# Redesigning a minibinder against a DUF3263 protein

The target is a DUF3263 domain-containing protein from Actinorhabdospora filicis, possibly a single domain of it.

Target sequence: MSLSPLELSVLRFEKAWWKRPGVKEQKIREVFGWTLTQYYQRLNALVERPEAMAAEPRVVRRLQRMRARRMYWQ

The site is mostly helical. Target residues P5, L6, L8, F13, V31 and F32 offer nonpolar surface, alongside charged R12, K27 and E30 and a loop running from A16 to R20.

The starting binder has 89 residues: PDEDDDSPESRRRRRRLIRRLVRAIRRALSRGGSPRAILEILVEFFARFLANGFTKVAARATEIIAIIEDHGDPDPRAIRRALRKLARV

This is the structural model for those sequences.
């Protein structure tokens, strides 16, 4: 199954802002209209999907490493 | 990318990207483009807006994406209205 356009947009947002996490979190409400909790719930679900790895492998691999180190949601 | 960059160069680049997005969607609609084709264009340009720091325009793009995804297959007039709204950012 392919990613939805909104799911793909989340990966592209991570691709653009991962180096500036403070700025990224400020932008989430502006860009998506979501709380941080809603955003990261969606992001956690995406990281598990093979379709996300196919679409943005560097992004997904980075997110998996950050999750393993318990740094990305704290 | 910095959303506060309001230089003449940045404004010209933003306007060019918006025009390219509008043209791409109009071409897709004239070819009988599906909602999926429209959504793919929006996601591609969303990434381009982000790369240039145009977060307000990127937010407009995600609003349109969400509307189309929520309603399945909105009519082309709704898409055109949303595009006009996006072009005003």
């Amino acid at each position: 199954m392919s990613l939805s356009p909104l799911e793909l947009s989340v990966l592209r947002f991570e691709k653009a802002w991962w180096k500036r996490p403070g700025v990224k979190e400020q932008k989430i409400r502006e860009v998506f209209g979501w709380t941080l909790t809603q955003y990261y719930q969606r992001l956690n679900a995406l990281v598990e999907r093979p379709e996300a790895m196919a679409a943005e492998p560097r992004v997904v691999r980075r997110l998996q490493r950050m999750r393993a180190r318990r740094m990305y949601w704290q | 990318p910095d959303e506060d960059d309001d230089s003449p160069e940045s404004r010209r680049r933003r306007r060019r990207l918006i025009r390219r997005l509008v043209r791409a969607i109009r071409r897709a609609l004239s070819r009988g483009g599906s909602p999926r084709a429209i959504l793919e264009i929006l996601v591609e340009f969303f990434a381009r807006f982000l790369a240039n720091g145009f977060t307000k325009v990127a937010a407009r793009a995600t609003e349109i994406i969400a509307i189309i995804e929520d309603h399945g297959d909105p009519d082309p007039r709704a898409i055109r209205r949303a595009l006009r709204k996006l072009a005003r950012v």

It meets the target through helices 2 and 3 and an acidic N-terminal loop. All structures and outcomes here come from computational predictions, not from measurements. Each variant is built on the best design so far, the incumbent, and compared with it.

## 1. D2E

Binder D2, in the N-terminal loop, has no lasting target contact. In the D2E mutant, predicted binding is preserved. The longer E2 grazes target R20, while binder P1 loses its backbone hydrogen bond to that arginine. The starting design remains the incumbent.

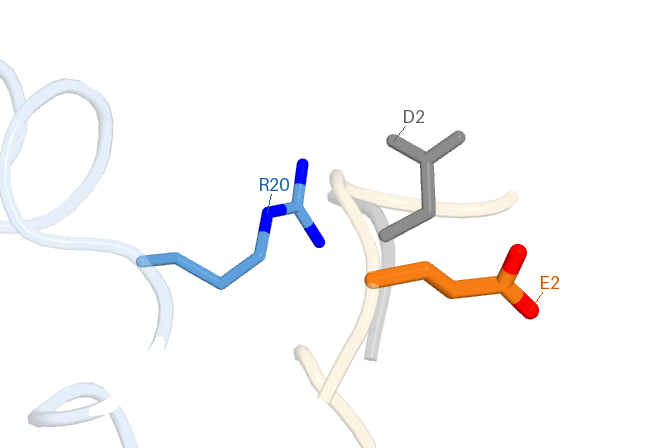
D2E near target R20, with the old side chain gray, the new one orange and target residues blue. Throughout, dashed lines are the polar contacts of just the one model drawn; the text counts only contacts that most of the models share.

## 2. A24L

Binder A24 sits in helix 1, off the interface. The model suggests that A24L leaves affinity about where it was. Leucine finds no target partner either, which probably explains the indifference. The change is not kept.

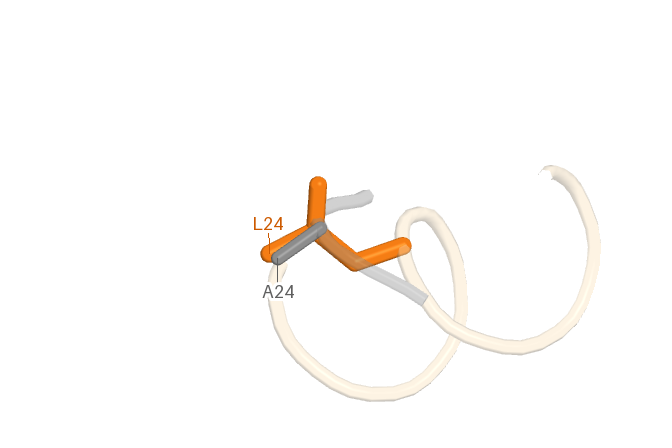
A24L, with no target residue near enough to draw.

## 3. L50A

Binder L50, in helix 2, rests against target F13 and A16. Edited by L50A, the binder is predicted to bind far more strongly. A50 gives up that packing, and its backbone hydrogen-bonds to target W17. In this pose, leucine's shape may have kept the helix from settling against the target loop. L50A enters the incumbent.

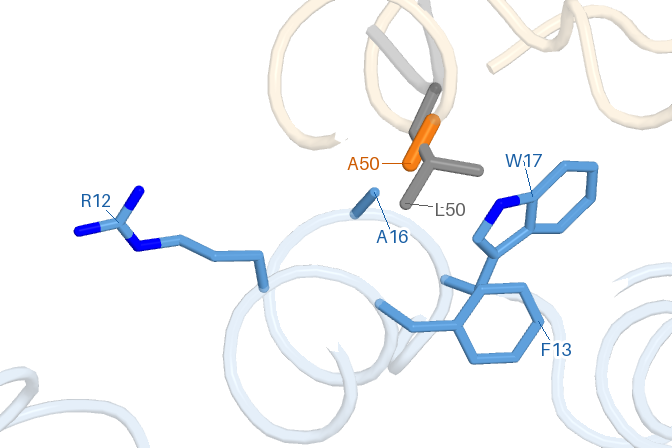
L50A beside target R12, F13, A16 and W17.

## 4. F49L

Binder F49, also in helix 2, makes no consistent target contact. With F49L in place, modelled engagement is far worse than the incumbent's, and the variant yields no reliable pose. Interface contacts do not explain this; the ring may support the binder's own fold. F49 stays.

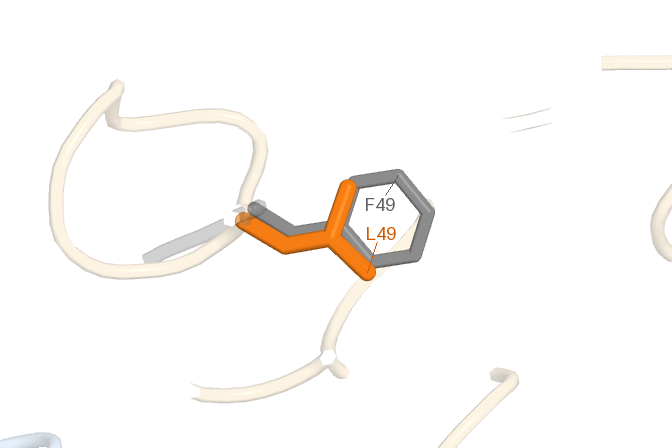
F49L, with no target residue within drawing range.

## 5. A59S

Binder A59, in helix 3, lies against target V31. In the A59S mutant, predicted binding is diminished. Serine keeps the V31 contact and adds a hydrogen bond to the backbone of target E30. Stripping water from a hydroxyl beside a nonpolar side chain may cost more than that bond repays. A59 is retained.

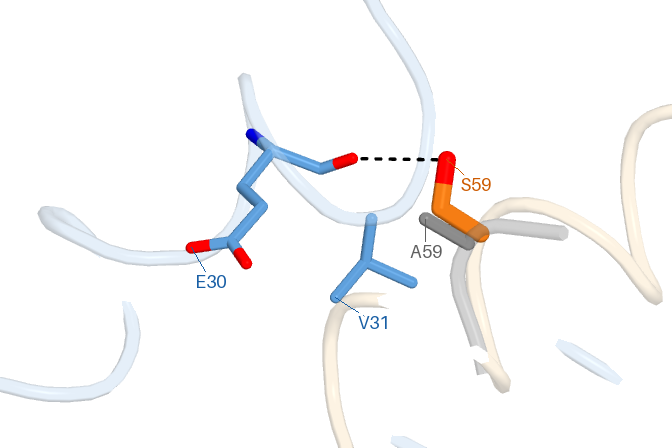
A59S next to target E30 and V31.

## 6. T55M and E69F

In binder helix 3, T55 touches target W17, K27 and V31 and hydrogen-bonds to E30. Binder E69 touches target P5 and hydrogen-bonds to the L6 backbone. The model suggests that T55M with E69F leaves affinity far lower than before.

No dependable pose emerges. Neither new side chain can reproduce the old hydrogen bonds, a possible cause, but their effects cannot be separated. Both are discarded.

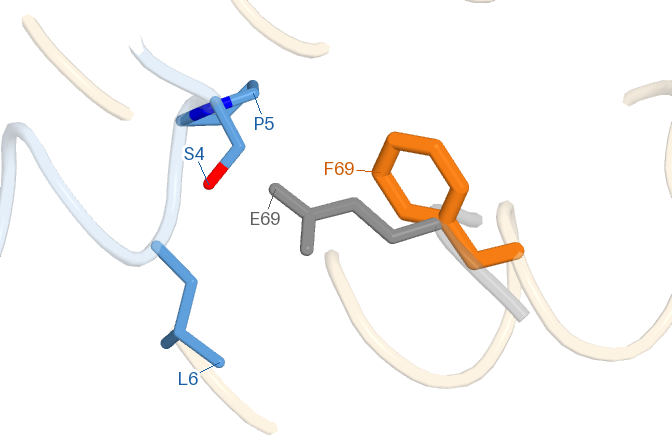
E69F near target S4, P5 and L6, with the variant overlaid on the earlier design's pose.

## 7. E3D

Binder E3, in the N-terminal loop, lies against target K27 and forms a salt bridge with it. Edited by E3D, the binder is expected to bind less strongly. Aspartate keeps both interactions, so the contacts leave the loss unexplained, though its shorter reach might strain the bridge. E3 stays.

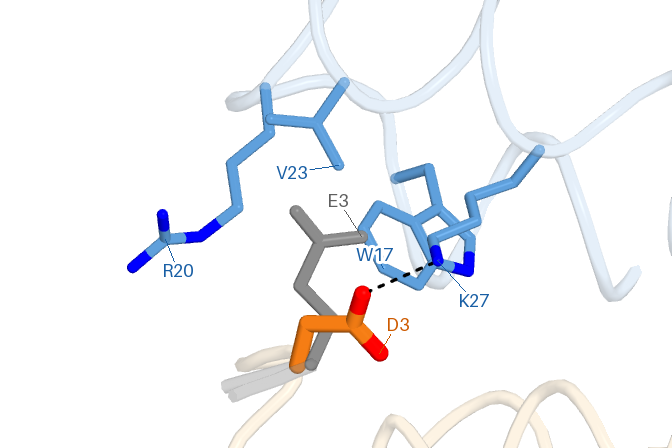
E3D with target W17, R20, V23 and K27.

## 8. D2E and T55W

Binder D2 now grazes target R20, while binder T55 contacts target W17, K27 and V31 and hydrogen-bonds to E30. With D2E and T55W in place, the target is predicted to be engaged better than by the incumbent.

W55 loses the hydrogen bond, keeps the other three partners and reaches target F13. E2 holds no steady contact. Binder A51 gains a backbone hydrogen bond to target R20, while binder P1 and F46 let go of target W17 and F32, respectively. Broad packing by the indole ring is the likelier cause, since D2E alone was neutral earlier, but T55W is not tested separately. Both changes carry forward.

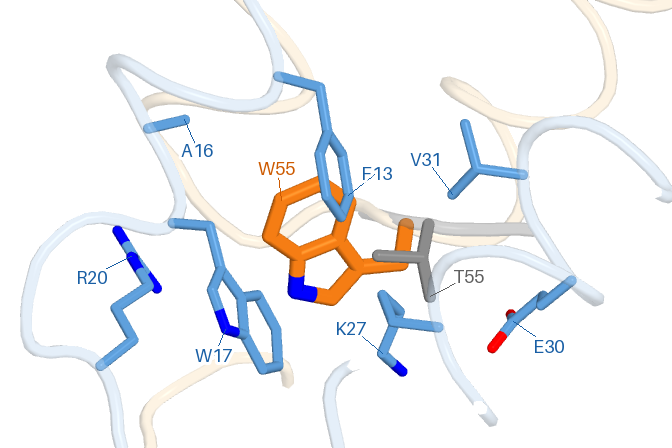
T55W among target F13, A16, W17, R20, K27, E30 and V31.

## 9. I65M and E69W

In binder helix 3, I65 covers target P5 and L6, and E69 touches P5 and hydrogen-bonds to the L6 backbone. In the I65M and E69W mutant, computed binding is diminished.

M65 touches only P5, and W69 lies on target S4 and P5 without the hydrogen bond. Both positions thus release L6, which may outweigh the contact that binder T62 gains with it. Neither change is kept.

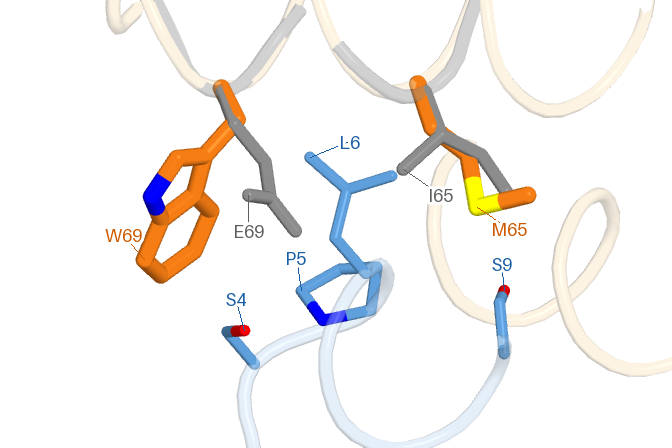
I65M and E69W beside target S4, P5, L6 and S9.

## 10. K56R

Binder K56, in helix 3, only brushes target E30. The model suggests that K56R leaves affinity essentially unchanged. Arginine has the same charge and the same marginal contact, so it probably offers nothing new. The incumbent stands.

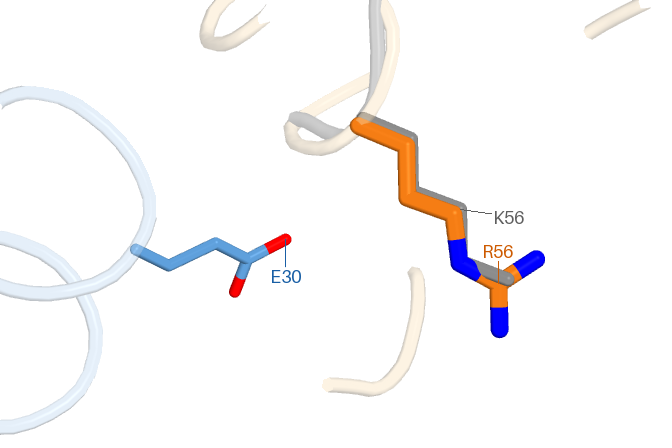
K56R near target E30.

## 11. V43I and T62V

Binder V43, in helix 2, sits against target P5 and L8. Binder T62, in helix 3, touches target F32 and hydrogen-bonds to the V31 backbone. Edited by V43I and T62V, the binder is predicted to bind less strongly.

Both positions keep their packing partners, but valine has no hydroxyl for the hydrogen bond. Binder W55 also trades target W17 for W18, and binder A51 loses its bond to target R20. The missing hydroxyl is a plausible cause, as is the added bulk at 43. Both changes are dropped.

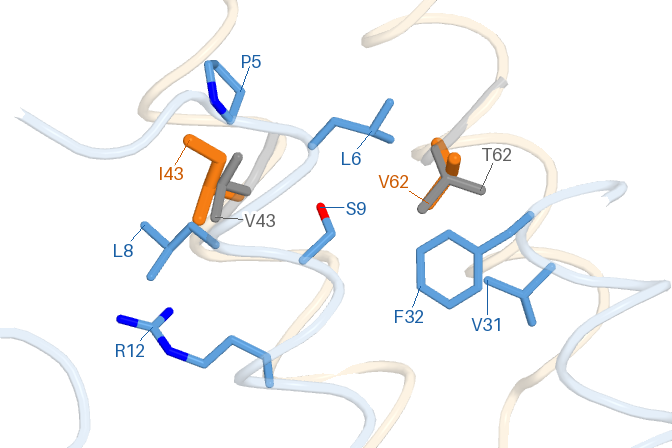
V43I and T62V with target P5, L6, L8, S9, R12, V31 and F32.

## 12. D4E and A50I

Binder D4, in the N-terminal loop, has no regular target partner, and binder A50 now just skims target A16 and R20. With D4E and A50I in place, modelled engagement is about as good as the incumbent's.

E4 stays free, I50 meets target F13 and V31, and the pose shifts. Binder F46, W55 and A58 gain target F32, W18 and V31, respectively. However, W55 leaves F13 and W17, and binder A51 loses its bond to target R20. A larger residue at 50 apparently can fit through a rearrangement whose gains and losses cancel. Neither change is adopted.

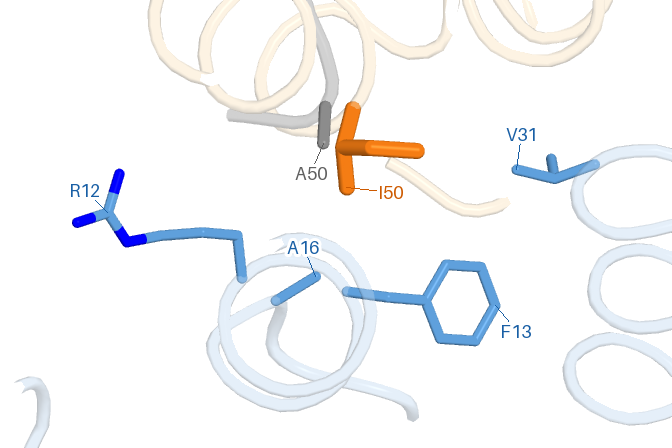
A50I beside target R12, F13, A16 and V31.

## 13. L39Q and G53D

Binder L39, in helix 2, contacts target P5, and binder G53, in the loop before helix 3, grazes target R20. In the L39Q and G53D mutant, predicted binding is greatly diminished.

The binder cannot be placed with confidence. The loop may need glycine's flexibility, or glutamine may fit poorly beside P5; the pair does not distinguish these possibilities. Both are rejected.

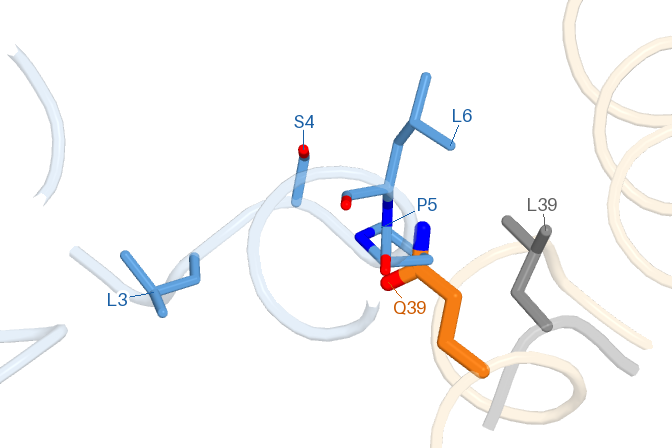
L39Q near target L3, S4, P5 and L6, with the variant overlaid on the earlier design's pose.

## 14. W55D

Binder W55 spans target F13, W17, K27 and V31. The model suggests that W55D leaves affinity far lower than before, with no trustworthy pose. Aspartate probably fails because it replaces a broad ring with a small charged group on a largely nonpolar patch. W55 stays.

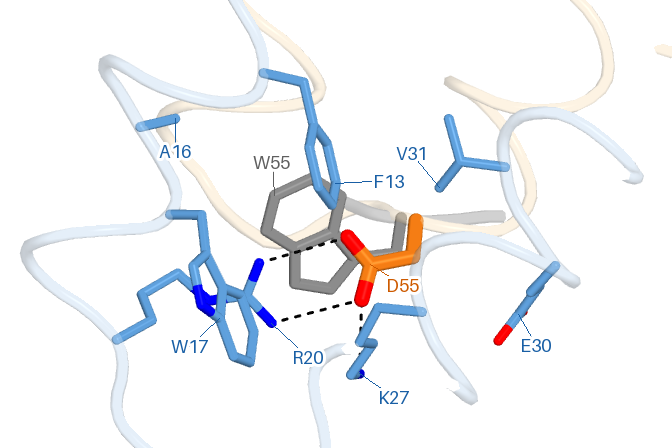
W55D among target F13, A16, W17, R20, K27, E30 and V31.

## 15. L39D and A66R

Binder L39 rests on target P5, while binder A66, in helix 3, has no stable target contact. Edited by L39D and A66R, the binder is expected to bind more strongly.

D39 still touches P5. R66 lies along target L6 and hydrogen-bonds to the backbones of V31 and F32. Binder E2 now meets target W18 and bonds to the K19 and R20 backbones. In exchange, binder A51 loses its bond to R20, and binder W55 and E69 lose their packing against target W17 and P5, respectively.

Arginine suits the exposed carbonyls typical of a helix end, which may explain the gain, although neither change is isolated. Both join the incumbent.

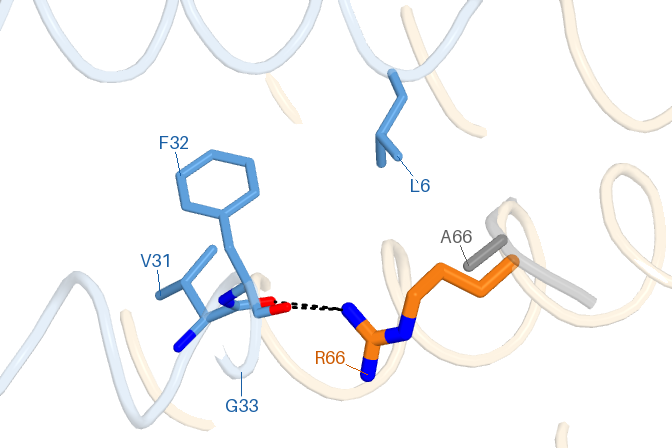
A66R with target L6, V31, F32 and G33.

## 16. I25V and R48L

Binder I25, in helix 1, and R48, in helix 2, both lack steady target contacts. With I25V and R48L in place, predicted engagement roughly matches the incumbent's. The replacements also stay off the interface, the likely reason that little changes. Neither carries forward.

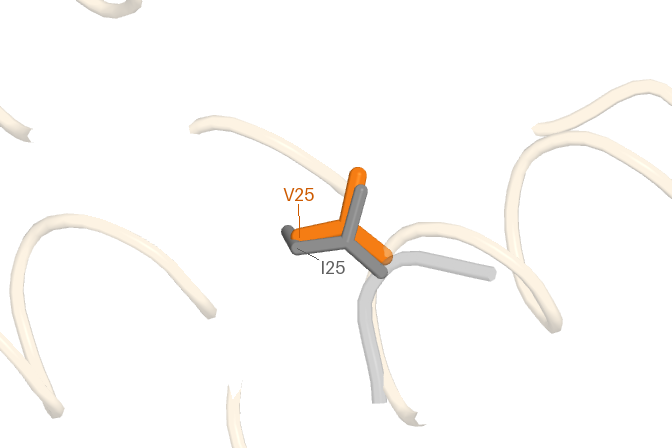
I25V, with no target residue close enough to show.

## 17. A59I and I65T

Binder A59 lies against target E30 and V31, and binder I65 against target P5 and L6. In the A59I and I65T mutant, computed binding is sharply diminished.

No convincing pose remains. Isoleucine may crowd a space suited to alanine's methyl group, while threonine offers P5 and L6 less nonpolar surface. Either or both could be responsible, and the incumbent stands.

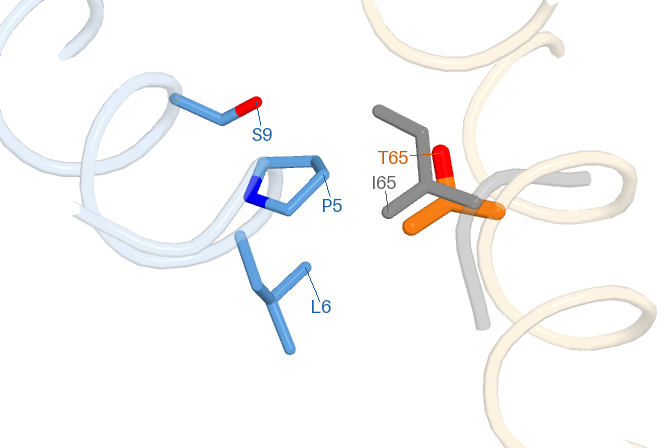
I65T near target P5, L6 and S9, with the variant overlaid on the earlier design's pose.

## 18. F54Q

Binder F54, in the loop before helix 3, has no persistent target contact. The model suggests that F54Q leaves affinity much lower than before. Glutamine has none either, so contacts give no explanation. The ring may brace the loop that positions binder W55. F54 is retained.

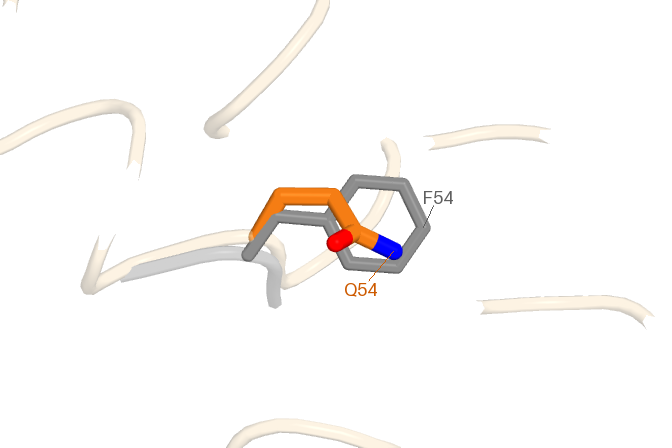
F54Q, with no target residue near enough to appear.

## 19. E3Y and F46L

Binder E3 forms salt bridges with target R20 and K27. Binder F46, in helix 2, nestles among target S9, R12, F13 and V31. Edited by E3Y and F46L, the binder is predicted to bind far less strongly.

The model finds no reliable pose. Tyrosine removes the charge behind the bridges and leucine removes a central aromatic ring, so both are plausible causes. Neither is kept.

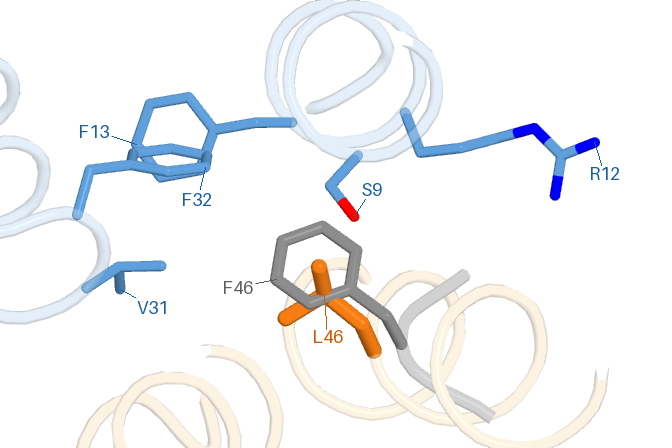
F46L among target S9, R12, F13, V31 and F32.

## The final design and what the target favors

The overall best is variant 15, carrying D2E, L39D, L50A, T55W and A66R. Its predicted binding is far better than the starting design's, and its interface is modelled with confidence.

Final sequence: PEEDDDSPESRRRRRRLIRRLVRAIRRALSRGGSPRAIDEILVEFFARFAANGFWKVAARATEIIRIIEDHGDPDPRAIRRALRKLARV

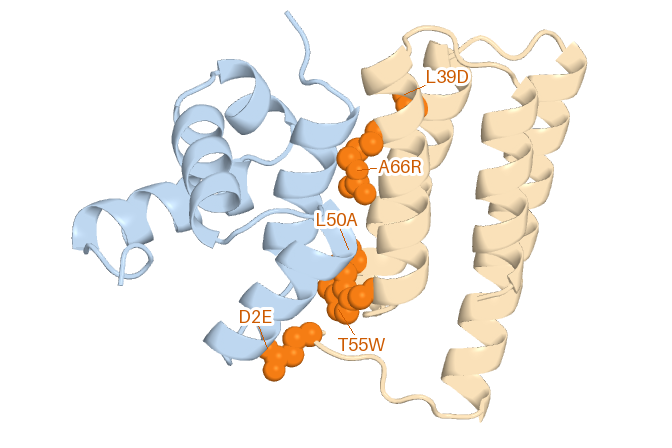
The final complex, with the target pale blue, the binder pale orange and side chains that differ from the start as orange spheres.

The predictions favor an aromatic center, with binder F46 and W55 covering target F13 and V31. Beside it, they favor alanine at binder positions 59 and 50, although isoleucine at 50 is tolerated with a shifted pose. Nonpolar binder V43 and I65 cover the target's P5, L6 and L8 patch, whose edge accepts aspartate at binder position 39.

Around that center, the favored design uses polar groups with specific partners. Binder T62 and R66 donate hydrogen bonds to the target backbone around V31 and F32. Binder E2 and E3 pair with target R20, and E3 also with K27, where glutamate fares better than aspartate.

The predictions argue against aspartate at binder position 55, serine at 59 and, in the starting context, leucine at 50. Paired changes also suggest caution in removing the hydrogen-bonding groups of binder T62 and E69 or in replacing G53. Finally, the predictions favor keeping binder F49 and F54, whose rings appear to matter even without steady contact with the target.